Mutating a nanobody against a bacterial acyltransferase

Target, a bacterial acyltransferase: MALLPLARLQCALAGVAWGKGWLFYGLPILQRHRASTMHFGAHLTLRSLAASNPLAPNHPVVLTTREAGAALSIGDHVGITGGAVVCAQRVSIGSRVMIGANSILCDTDFHPLDAAVRRERPLDAATAPVVIEDDVFIGMGCLILKGVTIGRGSVIGAGSVVTRDVPAGVIAAGSPARVIRAL

Starting nanobody, numbered sequentially along the chain: QVQLQESGGGLVQAGGSLRLSCTTSGLISSLDVLSWFRQAPGEEREFVGAIILSNGSTDYADSVKGRFTISRDNAKNTFYLQMNSLKTEDTAVYYCAAFEFDRGYYLPIFGYWGQGTQVTVSS

In silico complex, binder last:
């Protein structure tokens, strides 16, 4: 069951333009920084309720832009079940992308890696853009880390940790993910 | 506690105009959004439009955009839906609804609904 009337009001309040053909099963958590952008294409499907997918999200879909100038874009016909998209700099998701249950995309380390820097400036984290090209299928329980581009049409196996670019047209899996074969 | 009362419905010919009112009372300072919905017989309730109370920005369903306008009169605690160029497809019970949302996560805390007012557009 989609909650379109409340979802539309939620988006209006968050400053997210409502798109054609959206289906929200349960309400996501939207945390848009006031000086950032969230732009989503047509036919977005967000599954935030456990009953909305057999693999059940463990929490609502989280879409967050954390800093001034951050840009989160999603193309057309994208589906996301639970999990999170965390954008401190830039996250670009193309069209016809499927993001499996409880996967996380983040373009930031959240905190500095150097311990001395972390003590003095705990929020001064490295960031690098995440790009998910068209027709990518990300399996359940994946982590897509900063600076990664996943090429068109590729599949990321469930439970993978993607730390480096994945070429177009392949299956990659593992922690860290490696190319298994061409599609 | 917020109470909403719609008025102004009735019978109107296609191409005509009608203005609905939604009078609000109670603790209205906590509200974030006032919205209009409609429901035709045998159909689900659909979004018509909304006004964000903090800044006055509006949003409208594609089916009514350019024809319907939401406005407010703060002195009377009243919101209006001005409906122009009415079509037979606009025939429905119209509801005003008001909502308070959590500003951190934009999740609804409270929702309040009026009892509805019938609009019938004849050809």
């Amino acid at each position: 069951m989609a909650l379109l009337p409340l979802a539309r009001l939620q988006c209006a309040l968050a400053g997210v333009a409502w798109g054609k053909g959206w289906l929200f099963y349960g309400l996501p958590i939207l945390q848009r920084h006031r000086a950032s952008t969230m732009h989503f294409g047509a036919h977005l499907t967000l599954r935030s309720l456990a009953a909305s997918n057999p693999l059940a999200p463990n929490h609502p879909v989280v879409l967050t832009t954390r800093e001034a100038g951050a840009a989160l874009s999603i193309g057309d016909h994208v589906g996301i079940t639970g999990g999170a998209v965390v954008c401190a700099q830039r996250v670009s998701i193309g069209s016809r992308v499927m993001i499996g249950a409880n996967s996380i995309l983040c373009d930031t380390d959240f905190h500095p890696l150097d311990a001395a820097v972390r003590r003095e400036r705990p929020l001064d984290a490295a960031t690098a853009p995440v790009v998910i090209e068209d027709d990518v299928f990300i399996g359940m329980g994946c982590l897509i880390l900063k600076g990664v581009t996943i090429g068109r049409g590729s599949v990321i196996g469930a439970g993978s940790v993607v730390t480096r670019d994945v070429p177009a047209g392949v299956i990659a899996a593992g922690s860290p993910a490696r190319v298994i074969r061409a599609l | 506690q917020v109470q909403l009362q719609e008025s102004g419905g009735g019978l109107v010919q296609a191409g005509g105009s009608l203005r609905l009112s939604c009078t609000t009372s109670g603790l209205i300072s906590s509200l974030d959004v006032l919205s209009w919905f409609r429901q035709a017989p045998g159909e689900e309730r659909e979004f018509v439009g909304a006004i964000i109370l903090s800044n006055g920005s509006t949003d409208y369903a594609d089916s009514v955009k350019g024809r319907f306008t939401i406005s407010r009169d703060n002195a009377k605690n009243t919101f209006y839906l001005q409906m122009n160029s009415l079509k037979t497809e606009d025939t429905a019970v119209y509801y005003c609804a008001a909502f308070e949302f959590d500003r951190g996560y934009y999740l609804p805390i409270f929702g309040y609904w009026g009892q509805g007012t019938q609009v019938t557009v004849s050809s």

All structures and binding effects described here were inferred by computation, not observed in experiments.

In the first trial, L53F probably left the binder holding the target more tightly. Neither leucine nor phenylalanine at this CDR2 position made steady contact with the target, so the contacts did not explain the gain. The variant became the current lead.

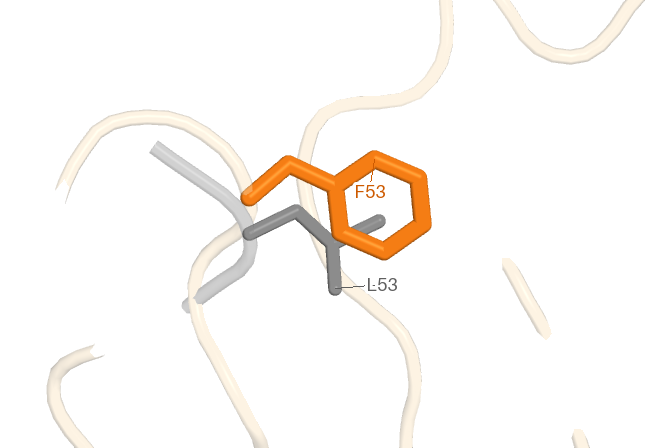
L53F, with no target residue near enough to draw; close-ups show the old side chain in gray, the new in orange and target residues in blue. Dashes in these pictures mark polar contacts in a single prediction; the text goes by what most predictions agree on, which may be fewer bonds.

Introducing I52N into CDR2 sharply lowered the predicted affinity. Isoleucine had rested against L13 in a target helix, whereas the asparagine variant could not be placed reliably on the target. A polar amide was presumably a poor partner for that leucine, and I52 stayed.

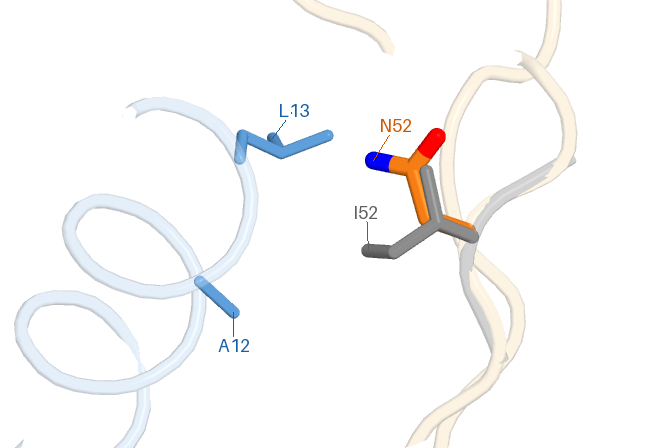
I52N laid onto the earlier design's pose, with target A12 and L13.

The CDR3 mutation Y105G greatly destabilized the modelled complex. The tyrosine had lain against I29 and Q31 on a target strand, while glycine only grazed target Q10. Removing the side chain likely cost both the strand contact and some loop rigidity, and the mutation was dropped.

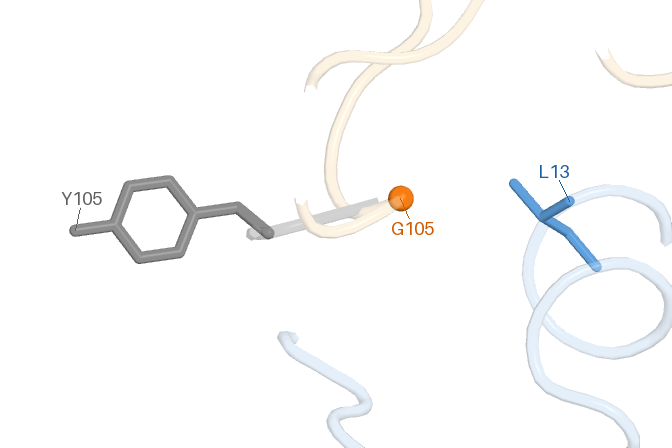
Y105G with the old binder laid onto the new pose, beside target L13.

With F101Y, also in CDR3, predicted affinity fell below that of the current lead. Phenylalanine had contacted target L9, Q10 and L13, but tyrosine retained only L13. Binder D32 also lost touch with target L13, although binder D59 gained contact with target A12. The added hydroxyl seemed to fit poorly against this largely nonpolar helix face, and F101 was kept.

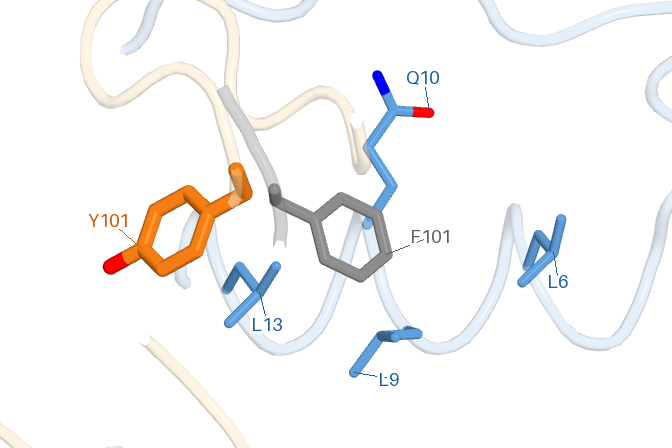
F101Y with target L6, L9, Q10 and L13.

The CDR3 pair G104Q+Y106L probably tightened binding. Glutamine preserved glycine's backbone hydrogen bond to target Q31. Leucine, like tyrosine, bonded through its backbone to target Q10 and sat against target L13 and A14. A smaller aliphatic side chain may have fitted that patch better, but the contacts were unchanged and neither mutation could be credited alone. Both entered the current lead.

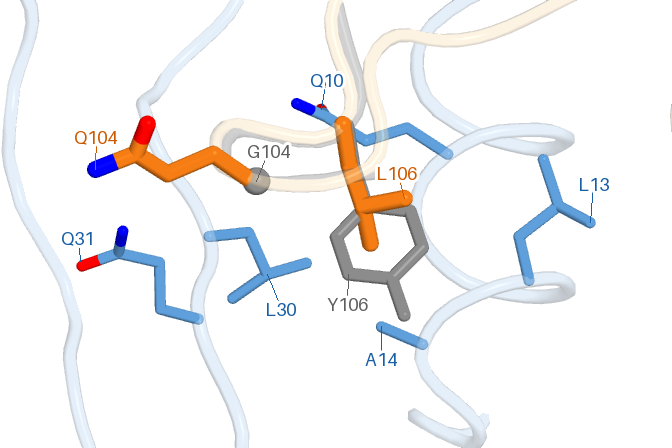
G104Q+Y106L with target Q10, L13, A14, L30 and Q31.

Introducing F99Y into CDR3 left the predicted affinity about the same. Either ring pressed against target L6 and L9, suggesting that this position had room for a hydroxyl but no use for it. The current lead retained F99.

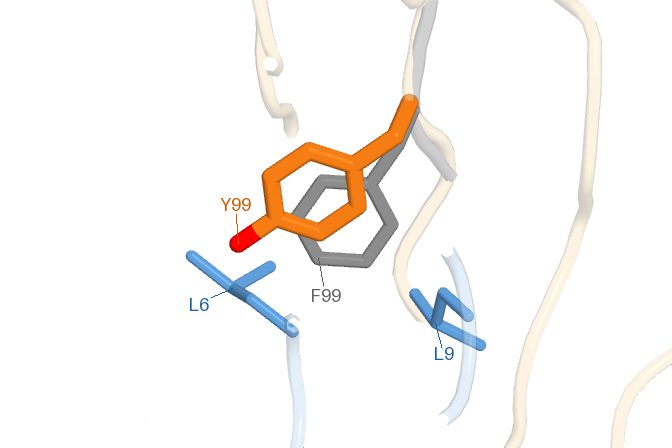
F99Y with target L6 and L9.

The next trial, L107V+P108K, severely destabilized the modelled complex. Both original CDR3 residues had leaned on L27 in a target loop, and the variant had no dependable binding position. Valine shortened a nonpolar side chain, while lysine added charge and removed proline's backbone constraint. Either could have been responsible, and both were discarded.

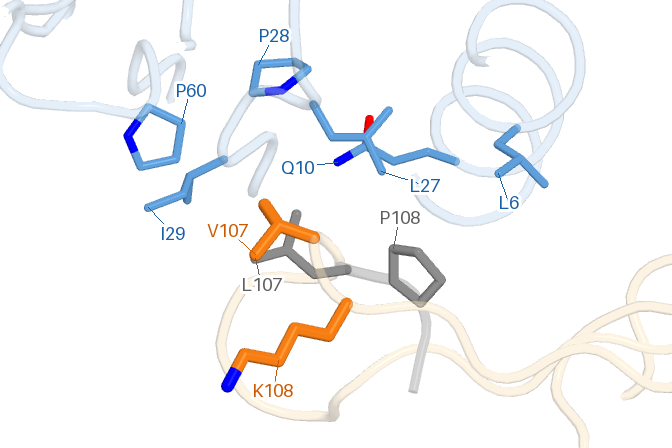
L107V+P108K with target L6, Q10, L27, P28, I29 and P60.

For S35H+L106H, in CDR1 and CDR3 respectively, predicted affinity was far below that of the current lead. Binder H35 still touched target L9, and binder H106 kept leucine's contacts while adding a hydrogen bond to the backbone of target L30. In the binder's framework, however, F37 lost target P5 and F47 lost target L9. A bulkier residue at 35 may have pushed the helix away from the framework, though the two effects were not separated. Neither histidine was kept.

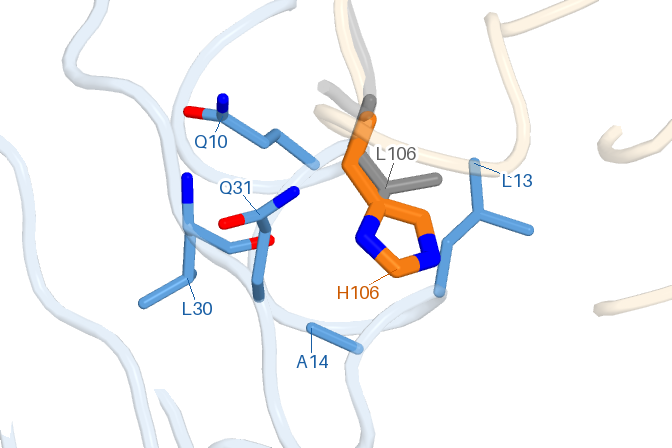
L106H with target Q10, L13, A14, L30 and Q31.

After Y105F, the binder probably held the target about as tightly as before. Phenylalanine covered target I29 and Q31 just as tyrosine had, implying that the hydroxyl contributed little. The current lead was unchanged.

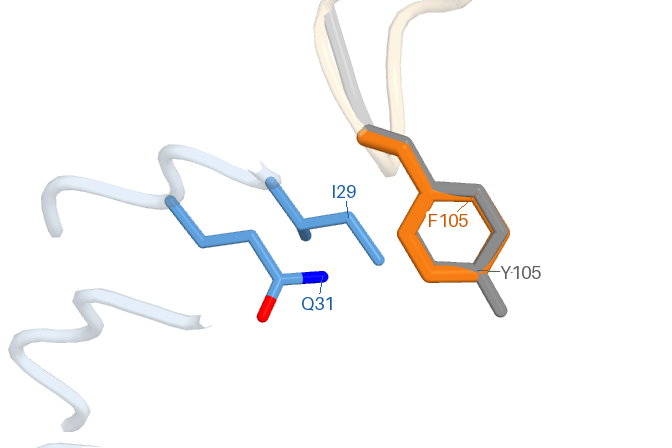
Y105F with target I29 and Q31.

Introducing D59G into CDR2 cut the predicted affinity steeply. The aspartate had formed a salt bridge with target R8, and without it no convincing complex emerged. That charge pair appeared to anchor the binder on the helix, although glycine may also have loosened CDR2. D59 remained.

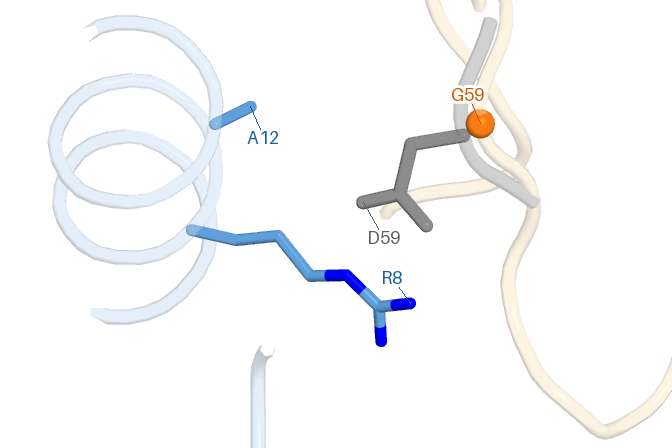
D59G laid onto the earlier design's pose, with target R8 and A12.

L106F destabilized the modelled complex. Phenylalanine maintained the backbone hydrogen bond to target Q10 and the packing against target L13 and A14, but binder Q104 lost its backbone bond to target Q31. The larger ring may have shifted the loop, consistent with a patch better suited to leucine, which was retained.

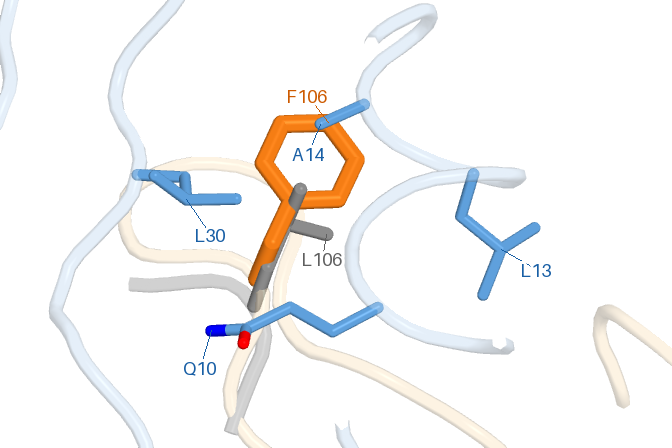
L106F with target Q10, L13, A14 and L30.

With Y105N, predicted affinity rose above that of the current lead. Asparagine still touched target I29, but it hydrogen-bonded to target Q31, where tyrosine had only packed, and its backbone bonded to that of target L30. These bonds to the strand apparently outweighed the loss of the backbone bond from binder Q104 to target Q31. Unlike glycine, asparagine offered a side chain able to hold the strand, so an aromatic ring was not required. This variant became the current lead.

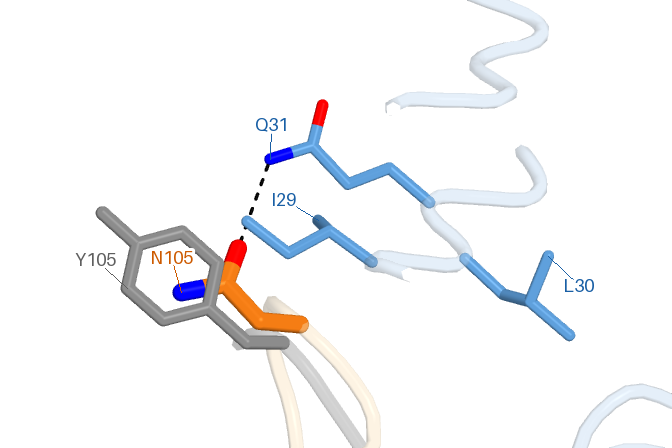
Y105N with target I29, L30 and Q31.

S57K probably made little difference to binding strength. Neither serine nor lysine at this CDR2 position engaged the target consistently, so the new charge had no evident partner. It was not carried forward.

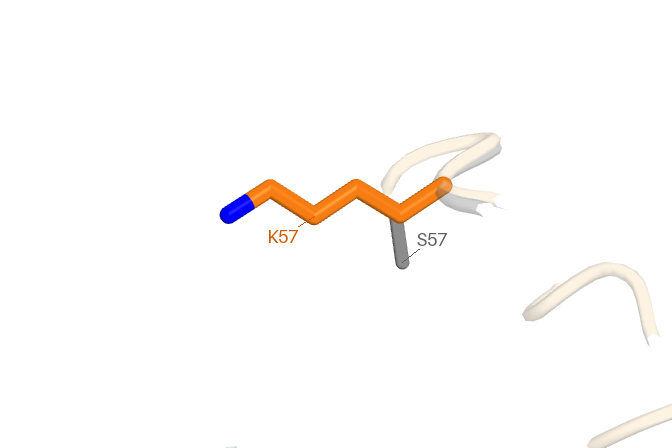
S57K, with no target residue near enough to draw.

Introducing F101Y again, now into a binder carrying G104Q+Y105N+Y106L, greatly lowered the predicted affinity. Phenylalanine had nestled against target L9, Q10 and L13, while the tyrosine variant could not be positioned with confidence. The penalty exceeded the earlier one, again suggesting that a hydroxyl was unwelcome here. F101 stayed.

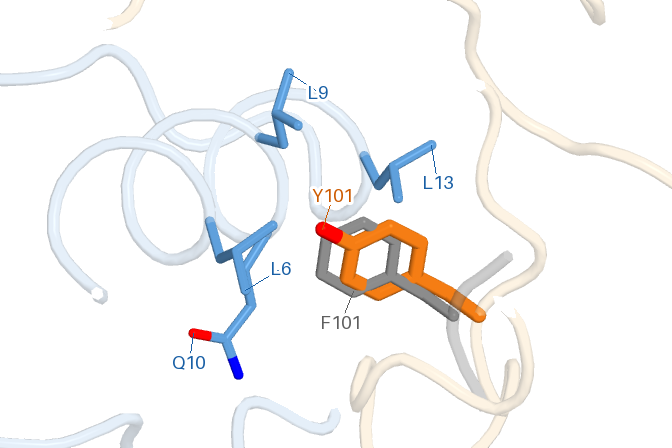
F101Y in the later binder, with target L6, L9, Q10 and L13.

L106E strongly destabilized the modelled complex. Leucine had covered target L13 and A14 and bonded through its backbone to target Q10, but glutamate gave no reliable arrangement of the two proteins. Burying a carboxylate against nonpolar side chains was likely too costly, and the mutation was rejected.

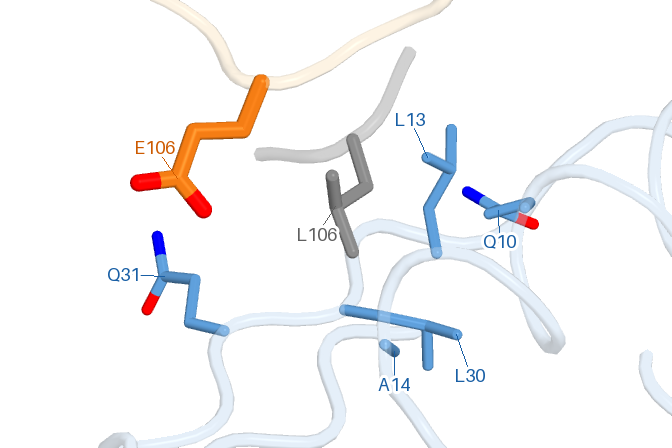
L106E laid onto the earlier design's pose, with target Q10, L13, A14, L30 and Q31.

For V33Y+D59G, predicted affinity fell far below that of the current lead. Binder V33, in CDR1, had fitted against target L9 and L13, and binder D59 had paired with target R8. The variant yielded no credible binding geometry. Tyrosine might have crowded the helix, but D59G alone had been similarly damaging, so the effect of V33Y remained unknown. Neither was adopted.

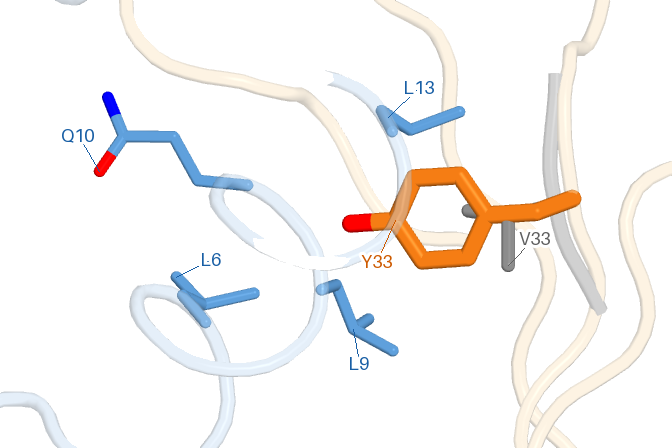
V33Y laid onto the earlier design's pose, with target L6, L9, Q10 and L13.

L107F probably weakened binding. Leucine had only brushed target Q10, L27, P28 and I29, whereas phenylalanine packed against target L27, P28, I29 and P60, and binder L106 gained packing with target Q10. The added contacts did not account for the decline, and L107 was kept.

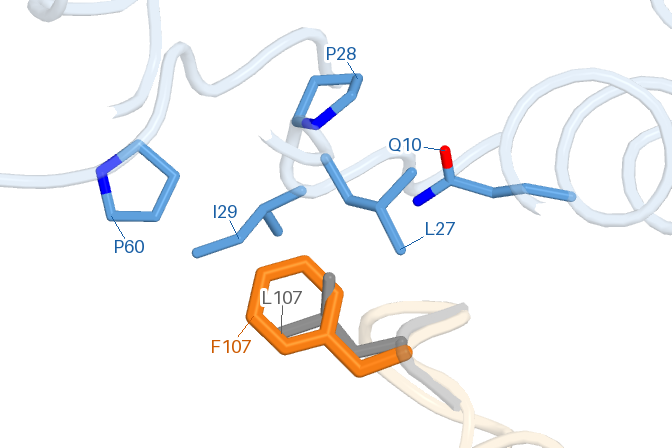
L107F with target Q10, L27, P28, I29 and P60.

The best design overall was therefore L53F+G104Q+Y105N+Y106L. It was predicted to bind far better than the starting nanobody, with moderate confidence in its modelled interface.

Final sequence: QVQLQESGGGLVQAGGSLRLSCTTSGLISSLDVLSWFRQAPGEEREFVGAIIFSNGSTDYADSVKGRFTISRDNAKNTFYLQMNSLKTEDTAVYYCAAFEFDRQNLLPIFGYWGQGTQVTVSS

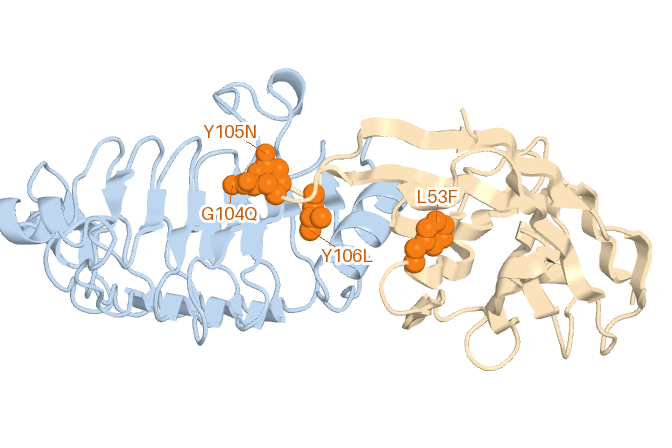
The final complex, with the target pale blue, the binder pale orange and side chains that differ from the start as orange spheres.

For this target, the predictions favor a close-fitting nonpolar surface against the helix bearing L6, L9 and L13. On the binder, that means isoleucine at 52, phenylalanine at 101, leucine at 106 and either phenylalanine or tyrosine at 99. Binder D32, V33, S35, F37 and F47 line the same helix and P108 meets target L27, though none was varied alone. F53 is favored too, without an evident contact.

The favored polar partners on the binder are aspartate at 59, opposite target R8, and asparagine at 105, bonding to the target strand at L30 and Q31. Backbone bonds from binder Y60 to target R8 and from binder L106 to target Q10 accompany them. The predictions argue against glycine at binder 59 or 105, asparagine at 52, tyrosine at 101, glutamate at 106 and phenylalanine at 106 or 107, as well as the pairs S35H+L106H and L107V+P108K. They favor matching each side chain to the target's local chemistry over simply adding bulk or contacts.